A phenylalanine sits on a sheet of the Staphylococcus phage head closure protein, among charged side chains and bordering loops. This is the site addressed by a 92-residue minibinder. All structures and outcomes here are a model's predictions, and none comes from experiment.

Target sequence: MAYHFNNKIKVIERVSDGPLPNSYKEKVIAEPWADIKTIRGNEYLGSGLTASENPVRFIIRYRDGITPKQRIKWKDLDFNIESVQNDNGKNETLTIFGKAYK

Starting binder: SNEVIITKDDDEVIAEVGGIEEQRNRELMKKMRKELRKLLKERGIDSDEVPISNYYDKKKGILFIFVDVKDPKLVDIVYDIMIEALRILGLL

A model of the two together, with the target as the first chain:
Amino acid sequence: MAYHFNNKIKVIERVSDGPLPNSYKEKVIAEPWADIKTIRGNEYLGSGLTASENPVRFIIRYRDGITPKQRIKWKDLDFNIESVQNDNGKNETLTIFGKAYK
Amino acid sequence: SNEVIITKDDDEVIAEVGGIEEQRNRELMKKMRKELRKLLKERGIDSDEVPISNYYDKKKGILFIFVDVKDPKLVDIVYDIMIEALRILGLL
């Protein structure tokens, strides 16, 4: 059973917006399709929008430039990226661990 | 003590290992990954079929170990391998 990359997500980062200090804007780094996995079933999908204390896994096809300083938007939920793992080190898929903060 | 919860479904096996100190979780996960890979290889299971990932929740002291199982026929074998690896490391 392969991964199911059927959830579009946004990976975002705050970047400088001009030469002035504290001038920032939100930049969309990528809009990959992800397989989204939670622990103990589908609490995000079946029971509502409360992100649990448990991590959410976003599995995407490999790409450069995804780092823990970035965030993920999916539907009306925002996630801090806790870690990014190159699965088996093979540059095939990344597993991104996110924690909801809203 | 180590409270351990192991769950499985058609496409994954997950271990939640409680009682893990923050300074120890990385070394423990290195040992778990090595043992899991050894046991998987002994049973002829290709590493591409069973990606391993982990997450440490420092607030709860829980090390999460995820094994994605791409071929559902392997789930019961991978579940047994997870148990064996945990026992070898003295966590179960």
């Amino acid at each position: 059973m392969a991964y199911h990359f059927n959830n579009k997500i946004k990976v975002i980062e705050r970047v400088s917006d001009g030469p002035l200090p504290n001038s920032y804007k939100e930049k969309v780094i990528a809009e990959p399709w992800a397989d989204i996995k939670t622990i103990r079933g589908n609490e995000y999908l079946g029971s509502g929008l409360t992100a649990s204390e448990n991590p959410v896994r976003f599995i995407i096809r490999y790409r450069d430039g995804i780092t823990p300083k970035q965030r993920i938007k999916w539907k009306d939920l925002d996630f801090n990226i806790e870690s990014v793992q190159n699965d088996n080190g093979k540059n095939e898929t990344l597993t991104i661990f996110g924690k909801a903060y809203k | 003590s180590n409270e351990v919860i192991i769950t499985k479904d058609d496409d994954e096996v997950i271990a939640e290992v409680g009682g893990i100190e923050e300074q120890r979780n990385r070394e423990l996960m290195k040992k778990m990954r090595k043992e899991l890979r050894k046991l998987l290889k002994e049973r002829g299971i290709d590493s591409d079929e069973v990606p391993i990932s982990n997450y440490y929740d420092k607030k709860k002291g829980i090390l999460f170990i995820f094994v994605d199982v791409k071929d559902p026929k392997l789930v019961d074998i991978v579940y047994d391998i997870m148990i064996e690896a945990l026992r070898i490391l003295g966590l179960l």

That phenylalanine is the target's Phe97. Changes are always made to the binder, and each mutant is built from and compared with the current lead, initially the starting binder.

Problem. How does D57R+K60L+K70A, in strand 3 and two loops, compare with the start?

Solution. It is less likely to bind, by the model. The new Arg57 forms a salt bridge with target Glu53, but Leu60 gives up the one Lys60 made there. Ala70 loses the lysine's packing against target Tyr3 and its backbone hydrogen bond to target Met1. Moving the salt bridge apparently does not cover these losses.

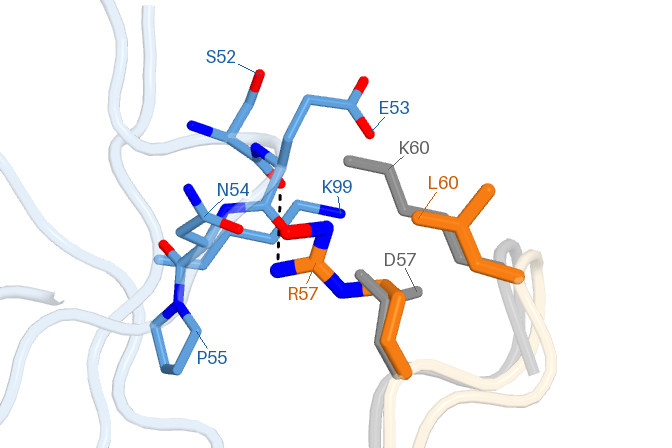
D57R and K60L near target Glu53 and Lys99, with old side chains gray, new ones orange and target residues blue. The close-ups each come from a single predicted structure, whose polar contacts are dashed; the text counts only contacts that most of the models share.

Problem. What follows from P51L+F64N+K70L, in strand 3, strand 4 and a loop?

Solution. The mutant is inferior by the score, and the model cannot place it reliably. In the current lead, Pro51 only grazes the target, Phe64 rests against target Ile39, and Lys70 meets target Met1 and Tyr3. A small polar asparagine plausibly covers Ile39 poorly, but no change is tested alone.

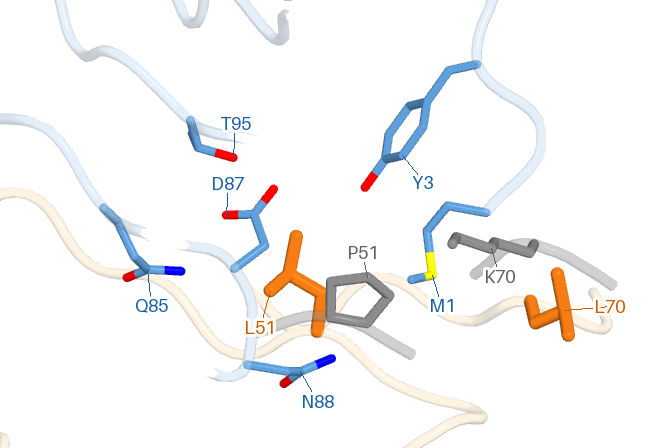
P51L and K70L near target Met1, Tyr3 and Asn88.

Problem. What does E16D+K60N, shortening side chains in strand 2 and a loop, do?

Solution. Binding becomes less likely, by the model. Glu16 loses its salt bridge to target Arg40, and Lys60 its bridge to target Glu53. Aspartate keeps the charge but probably lacks the reach, while asparagine has neither. Binder Arg37 also lets go of target Asn88.

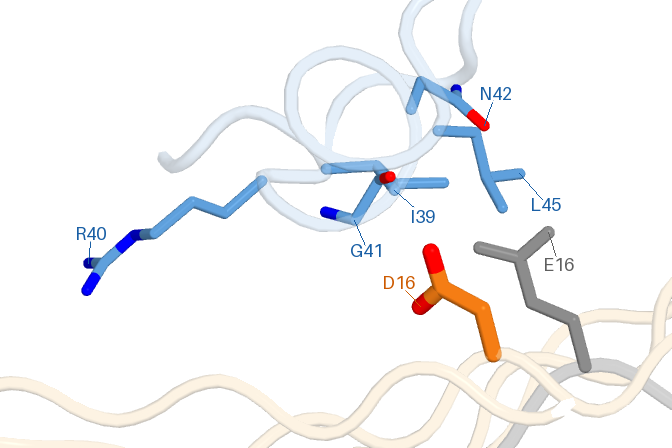
E16D near target Ile39 and Arg40.

Problem. How does T7I+N54F, adding hydrophobic groups to strands 1 and 3, fare?

Solution. By the score, it is about level with the current lead. Ile7 gains packing against target Arg40, while Phe54 merely brushes target Gln85 and Phe97. The backbone hydrogen bond to Gln85 shifts from binder position 54 to Ile52, which looks like an even trade. Neither change is kept.

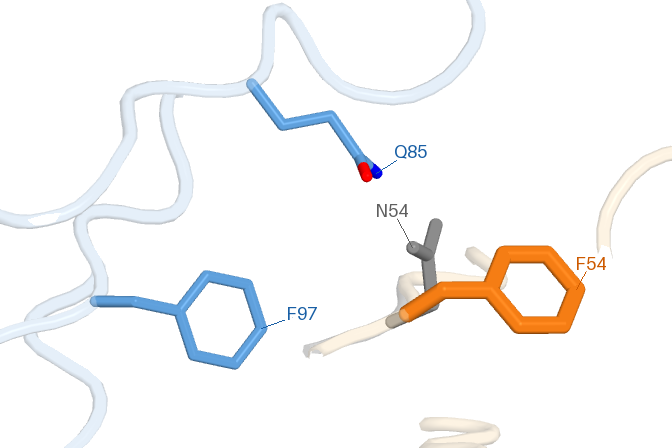
N54F near target Gln85 and Phe97.

Problem. What happens with K60R+F66Y+D68W, in a loop and strand 4?

Solution. The mutant is far less likely to bind, by the model, and its position is uncertain. Arginine preserves the charge Lys60 offers target Glu53. Tyrosine, however, adds a hydroxyl where Phe66 fits against target Ile39, Arg57 and Phe97. Tryptophan removes the carboxylate with which Asp68 engages target Tyr3 and Arg57. Crowding and lost charge pairing are both possible causes.

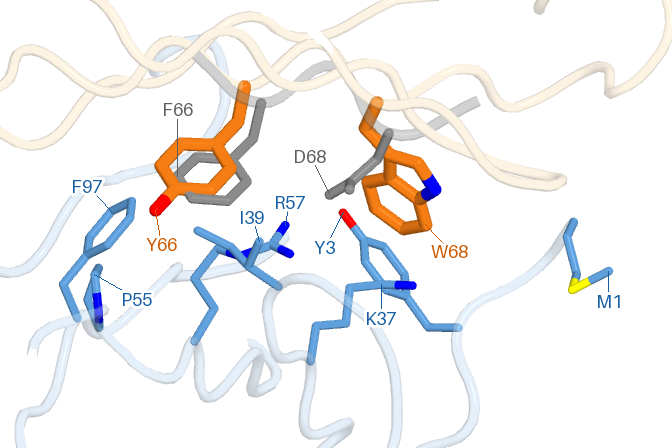
F66Y and D68W near target Tyr3, Ile39, Arg57 and Phe97.

Problem. How does E16F+D48A+F66R, in strand 2, a loop and strand 4, compare?

Solution. It is far inferior by the score, with no dependable placement. The acids that paired with target Arg40 and Lys90 are gone. Position 66 would also bring a positive charge beside target Arg57, so the mutant probably trades attraction for repulsion.

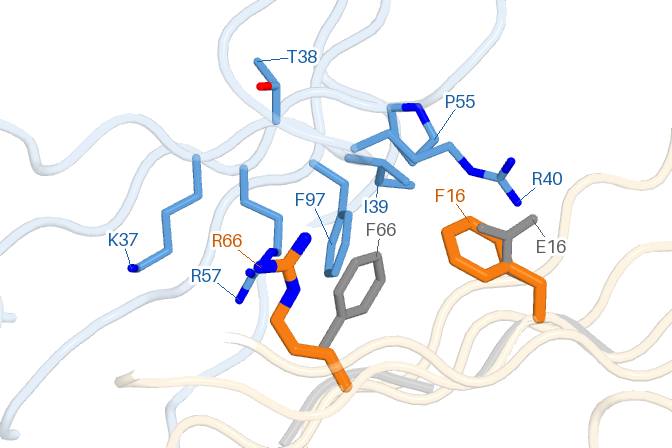
F66R and E16F, overlaid on the current lead's pose, near target Ile39, Arg40, Arg57 and Phe97.

Problem. What is the effect of R37M+I52L, in helix 1 and strand 3?

Solution. The mutant is about as likely to bind as the current lead, by the model. Met37 loses the arginine's hydrogen bond to target Asn88, which Leu52 skims just as isoleucine did. Binder Asp48 no longer lies near the like-charged target Glu92. The lost bond seems minor or compensated, and the current lead stays.

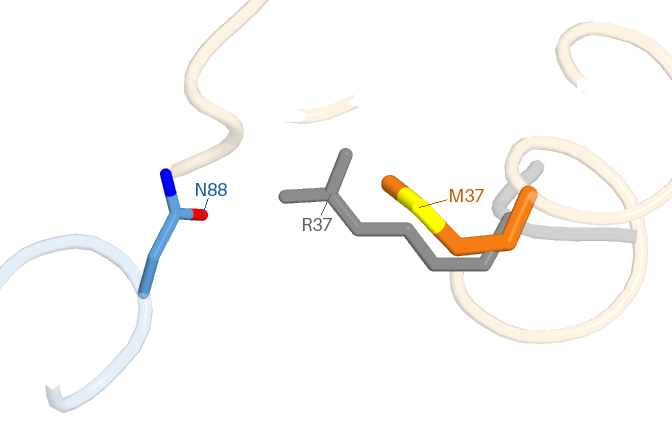
R37M near target Asn88.

Problem. Where does I5V+S53V+N54F, in strands 1 and 3, rank?

Solution. It comes out inferior by the score. Val5 stays off the interface, Val53 meets target Phe97 as serine did, and Phe54 keeps the backbone bond to target Gln85. Elsewhere, binder Asp11 loses target Lys37 and binder Arg37 loses target Asn88, while Ile14 and Asp48 gain contacts with target Arg40 and Asn88, respectively. Contacts at the changed positions do not explain the decline.

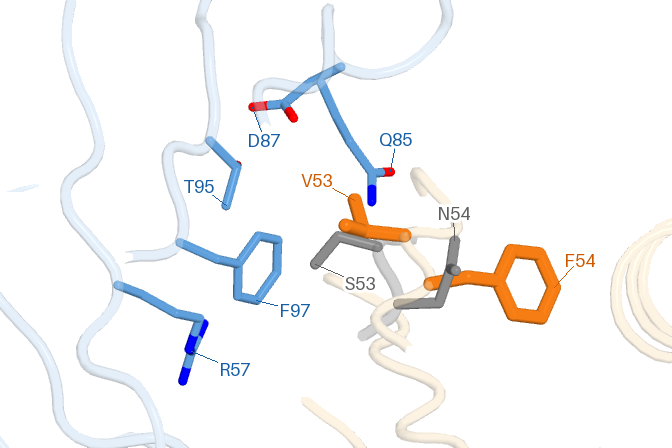
S53V and N54F near target Gln85, Thr95 and Phe97.

Problem. What comes of the conservative loop changes S47T+D71E?

Solution. The score is essentially unchanged. Thr47 loses serine's backbone hydrogen bond to target Asn88, and Glu71 loses a faint contact with target Met1. Binder Asp48 again ends up clear of target Glu92. These look like small adjustments at the rim, and neither change is retained.

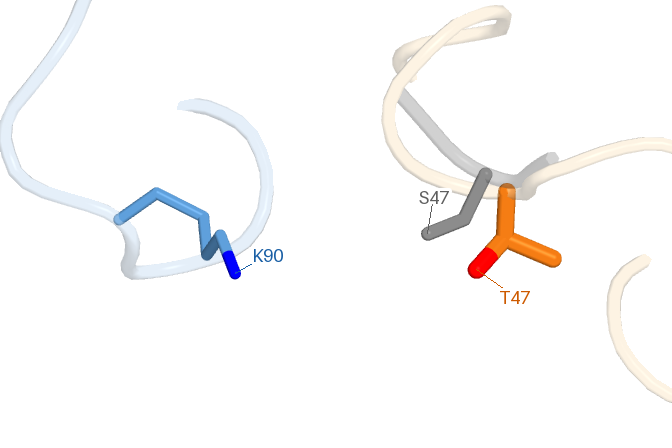
S47T near target Lys90.

Problem. How does F64L+F66E+D68Q, all along strand 4, perform?

Solution. By the model, binding is far less likely, and no trustworthy complex emerges. The rings that covered target Ile39 and Phe97 are gone, as is Asp68's charge beside target Arg57. Glu66 could in principle pair with that arginine, but would be a poor cover for the hydrophobic residues around it.

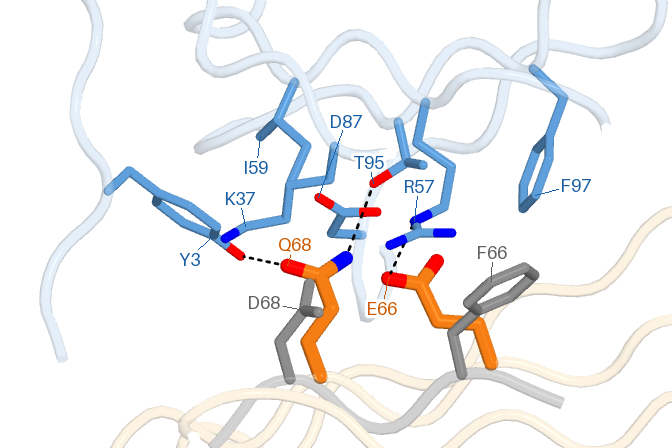
D68Q and F66E near target Tyr3, Arg57 and Phe97.

Problem. What does R37Y+D48Q+Y55R, in helix 1, a loop and strand 3, bring?

Solution. The result is far inferior by the score, with the binder's placement unresolved. Tyr55 had lain against target Pro55, Glu82 and Phe97, a surface likely better matched by a ring than by a flexible cation. The mutant also removes Asp48's charge beside target Lys90 and the arginine bonded to target Asn88, so the blame cannot be divided.

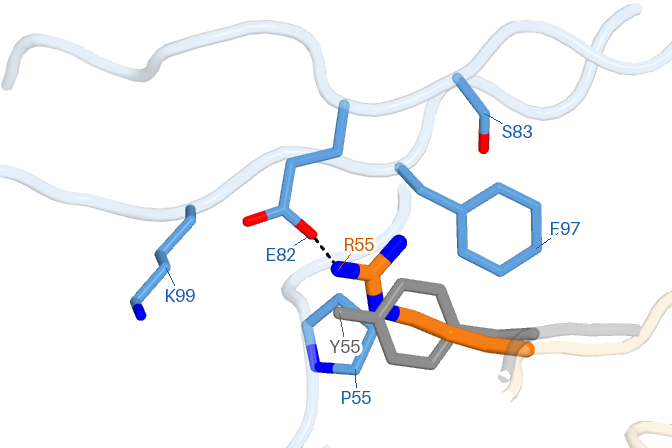
Y55R near target Pro55, Glu82, Phe97 and Lys99.

Problem. What happens under I5Q+F66D, in strands 1 and 4?

Solution. This mutant is much less likely to bind, by the model, which finds no convincing arrangement. Ile5 has no lasting target contact, although a polar replacement might disturb the binder's fold. Asp66 removes the ring from target Ile39, Arg57 and Phe97, the more direct suspect.

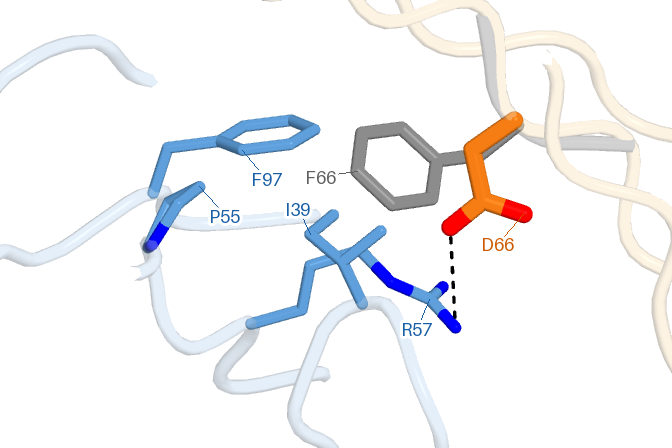
F66D near target Ile39, Arg57 and Phe97.

Problem. How does D9E+P51I+L89V, in a loop, strand 3 and helix 2, fare?

Solution. It is far superior by the score and becomes the current lead, with all three changes carried forward. Positions 9 and 89 remain off the interface. Where proline made glancing contact, Ile51 nestles against target Met1, Tyr3 and Asp87. Its neighbors Val50 and Ile52 gain backbone hydrogen bonds to target Asn88 and Gln85, and binder Arg33 also bonds to Gln85. The backbone bonds from binder Asn54 and Lys70 disappear.

Isoleucine favors an extended strand and restores the backbone NH that proline lacks, so it may help this edge settle against the target. P51I is the likeliest cause, though it is not isolated.

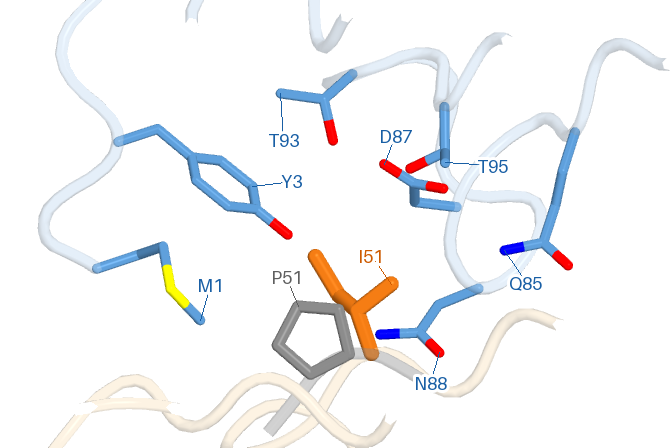
P51I near target Met1, Tyr3, Gln85, Asp87 and Asn88.

Problem. What does N54I+F66D, in strands 3 and 4, do to the current lead?

Solution. Binding is far less likely, by the model. Ile54, like asparagine, hardly reaches target Phe97. Asp66 forms a salt bridge with target Arg57 but abandons the packing against Ile39 and Phe97. Binder Asp68 also loses its packing with target Tyr3, while Ile14 gains some with target Arg40. A charge pair seems a poor substitute for the ring.

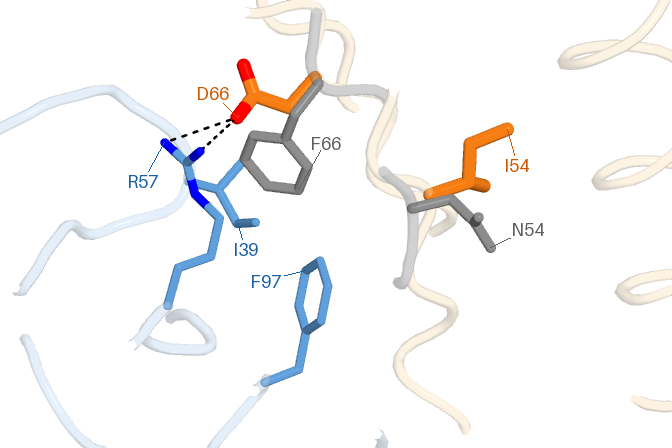
F66D and N54I near target Ile39, Arg57 and Phe97.

Problem. How do the loop changes D11E+K70V compare?

Solution. The mutant is neither superior nor inferior by the score, and is not adopted. Glu11 drops the salt bridge to target Lys37, while Val70 lies against target Met1 as lysine did. Binder Ser47 regains its backbone bond to target Asn88, and Tyr55 reaches target Lys99, perhaps balancing the loss.

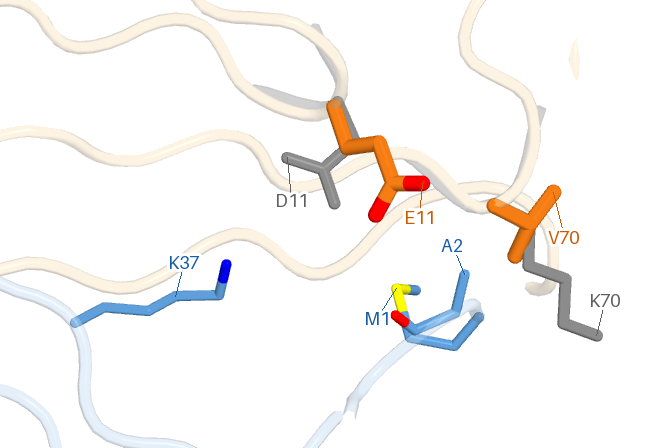
K70V and D11E near target Met1, Ala2 and Lys37.

Problem. What results from S47D+I51D, placing acids in a loop and strand 3?

Solution. The mutant is far inferior by the score. Position 47 stays marginal. Asp51 hydrogen-bonds to target Tyr3 and Asn88 but sits close to the negative target Asp87. Binder Arg33, Asp48 and Asp68 lose their polar links to target Gln85, Lys90 and Tyr3, respectively, although Tyr55 reaches target Lys99. Repulsion and the cost of burying a charge probably outweigh the new bonds.

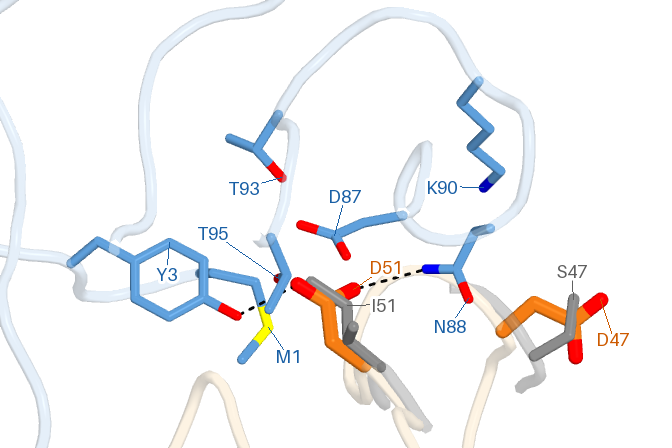
I51D and S47D near target Tyr3, Asp87, Asn88 and Lys90.

Problem. What is the effect of E49D+Y55F, in a loop and strand 3?

Solution. The mutant is more likely to bind, by the model, and both changes are kept. Asp49 only brushes target Met1, as glutamate did. Phe55 preserves the packing against target Pro55, Glu82 and Phe97 and extends it to Lys99. Removing the hydroxyl may make the ring easier to bury. Tyrosine also reached Lys99 in mutants that did not improve, however, and E49D may contribute.

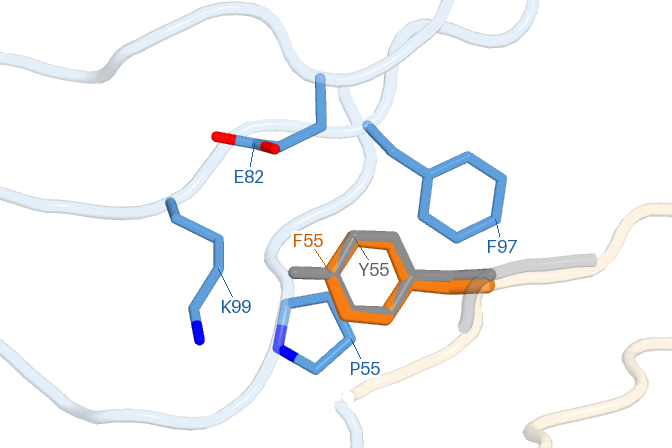
Y55F near target Pro55, Glu82, Phe97 and Lys99.

The best design overall carries D9E+E49D+P51I+Y55F+L89V. It is far superior to the start by the score, and its interface is predicted with confidence.

Final binder: SNEVIITKEDDEVIAEVGGIEEQRNRELMKKMRKELRKLLKERGIDSDDVIISNFYDKKKGILFIFVDVKDPKLVDIVYDIMIEALRIVGLL

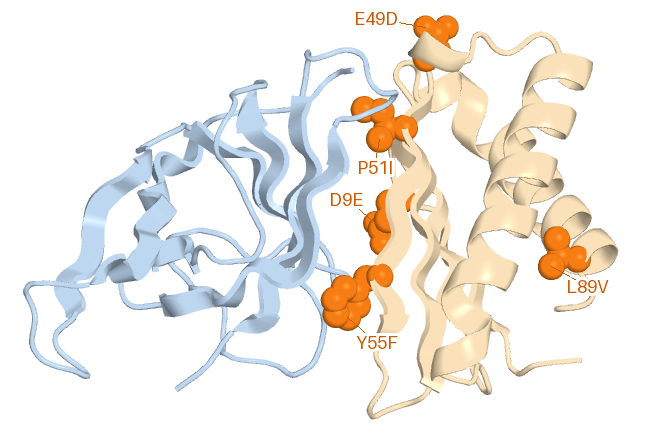
The final complex, with the target pale blue, the binder pale orange and side chains differing from the start as orange spheres.

For this target, the predictions favor aromatic cover around Phe97. Binder Phe66 spans target Ile39, Arg57 and Phe97, with Phe55 covering the patch toward Lys99 and Phe64 meeting Ile39 and Pro55. They also favor isoleucine at binder position 51, against target Met1, Tyr3 and Asp87, flanked by backbone hydrogen bonds to Asn88 and Gln85.

Around this core, the favored design matches charges: binder Glu12 and Asp68 with target Arg57, binder Asp48 with target Lys90, and binder Lys60 with target Glu53. Binder positions 11, 37 and 47 appear more forgiving. Although every mutant combines changes, the predictions argue against replacing the rings at binder positions 55, 64 and 66 with charged or small polar groups, and against an acid at position 51, even when the replacement makes a new salt bridge or hydrogen bond.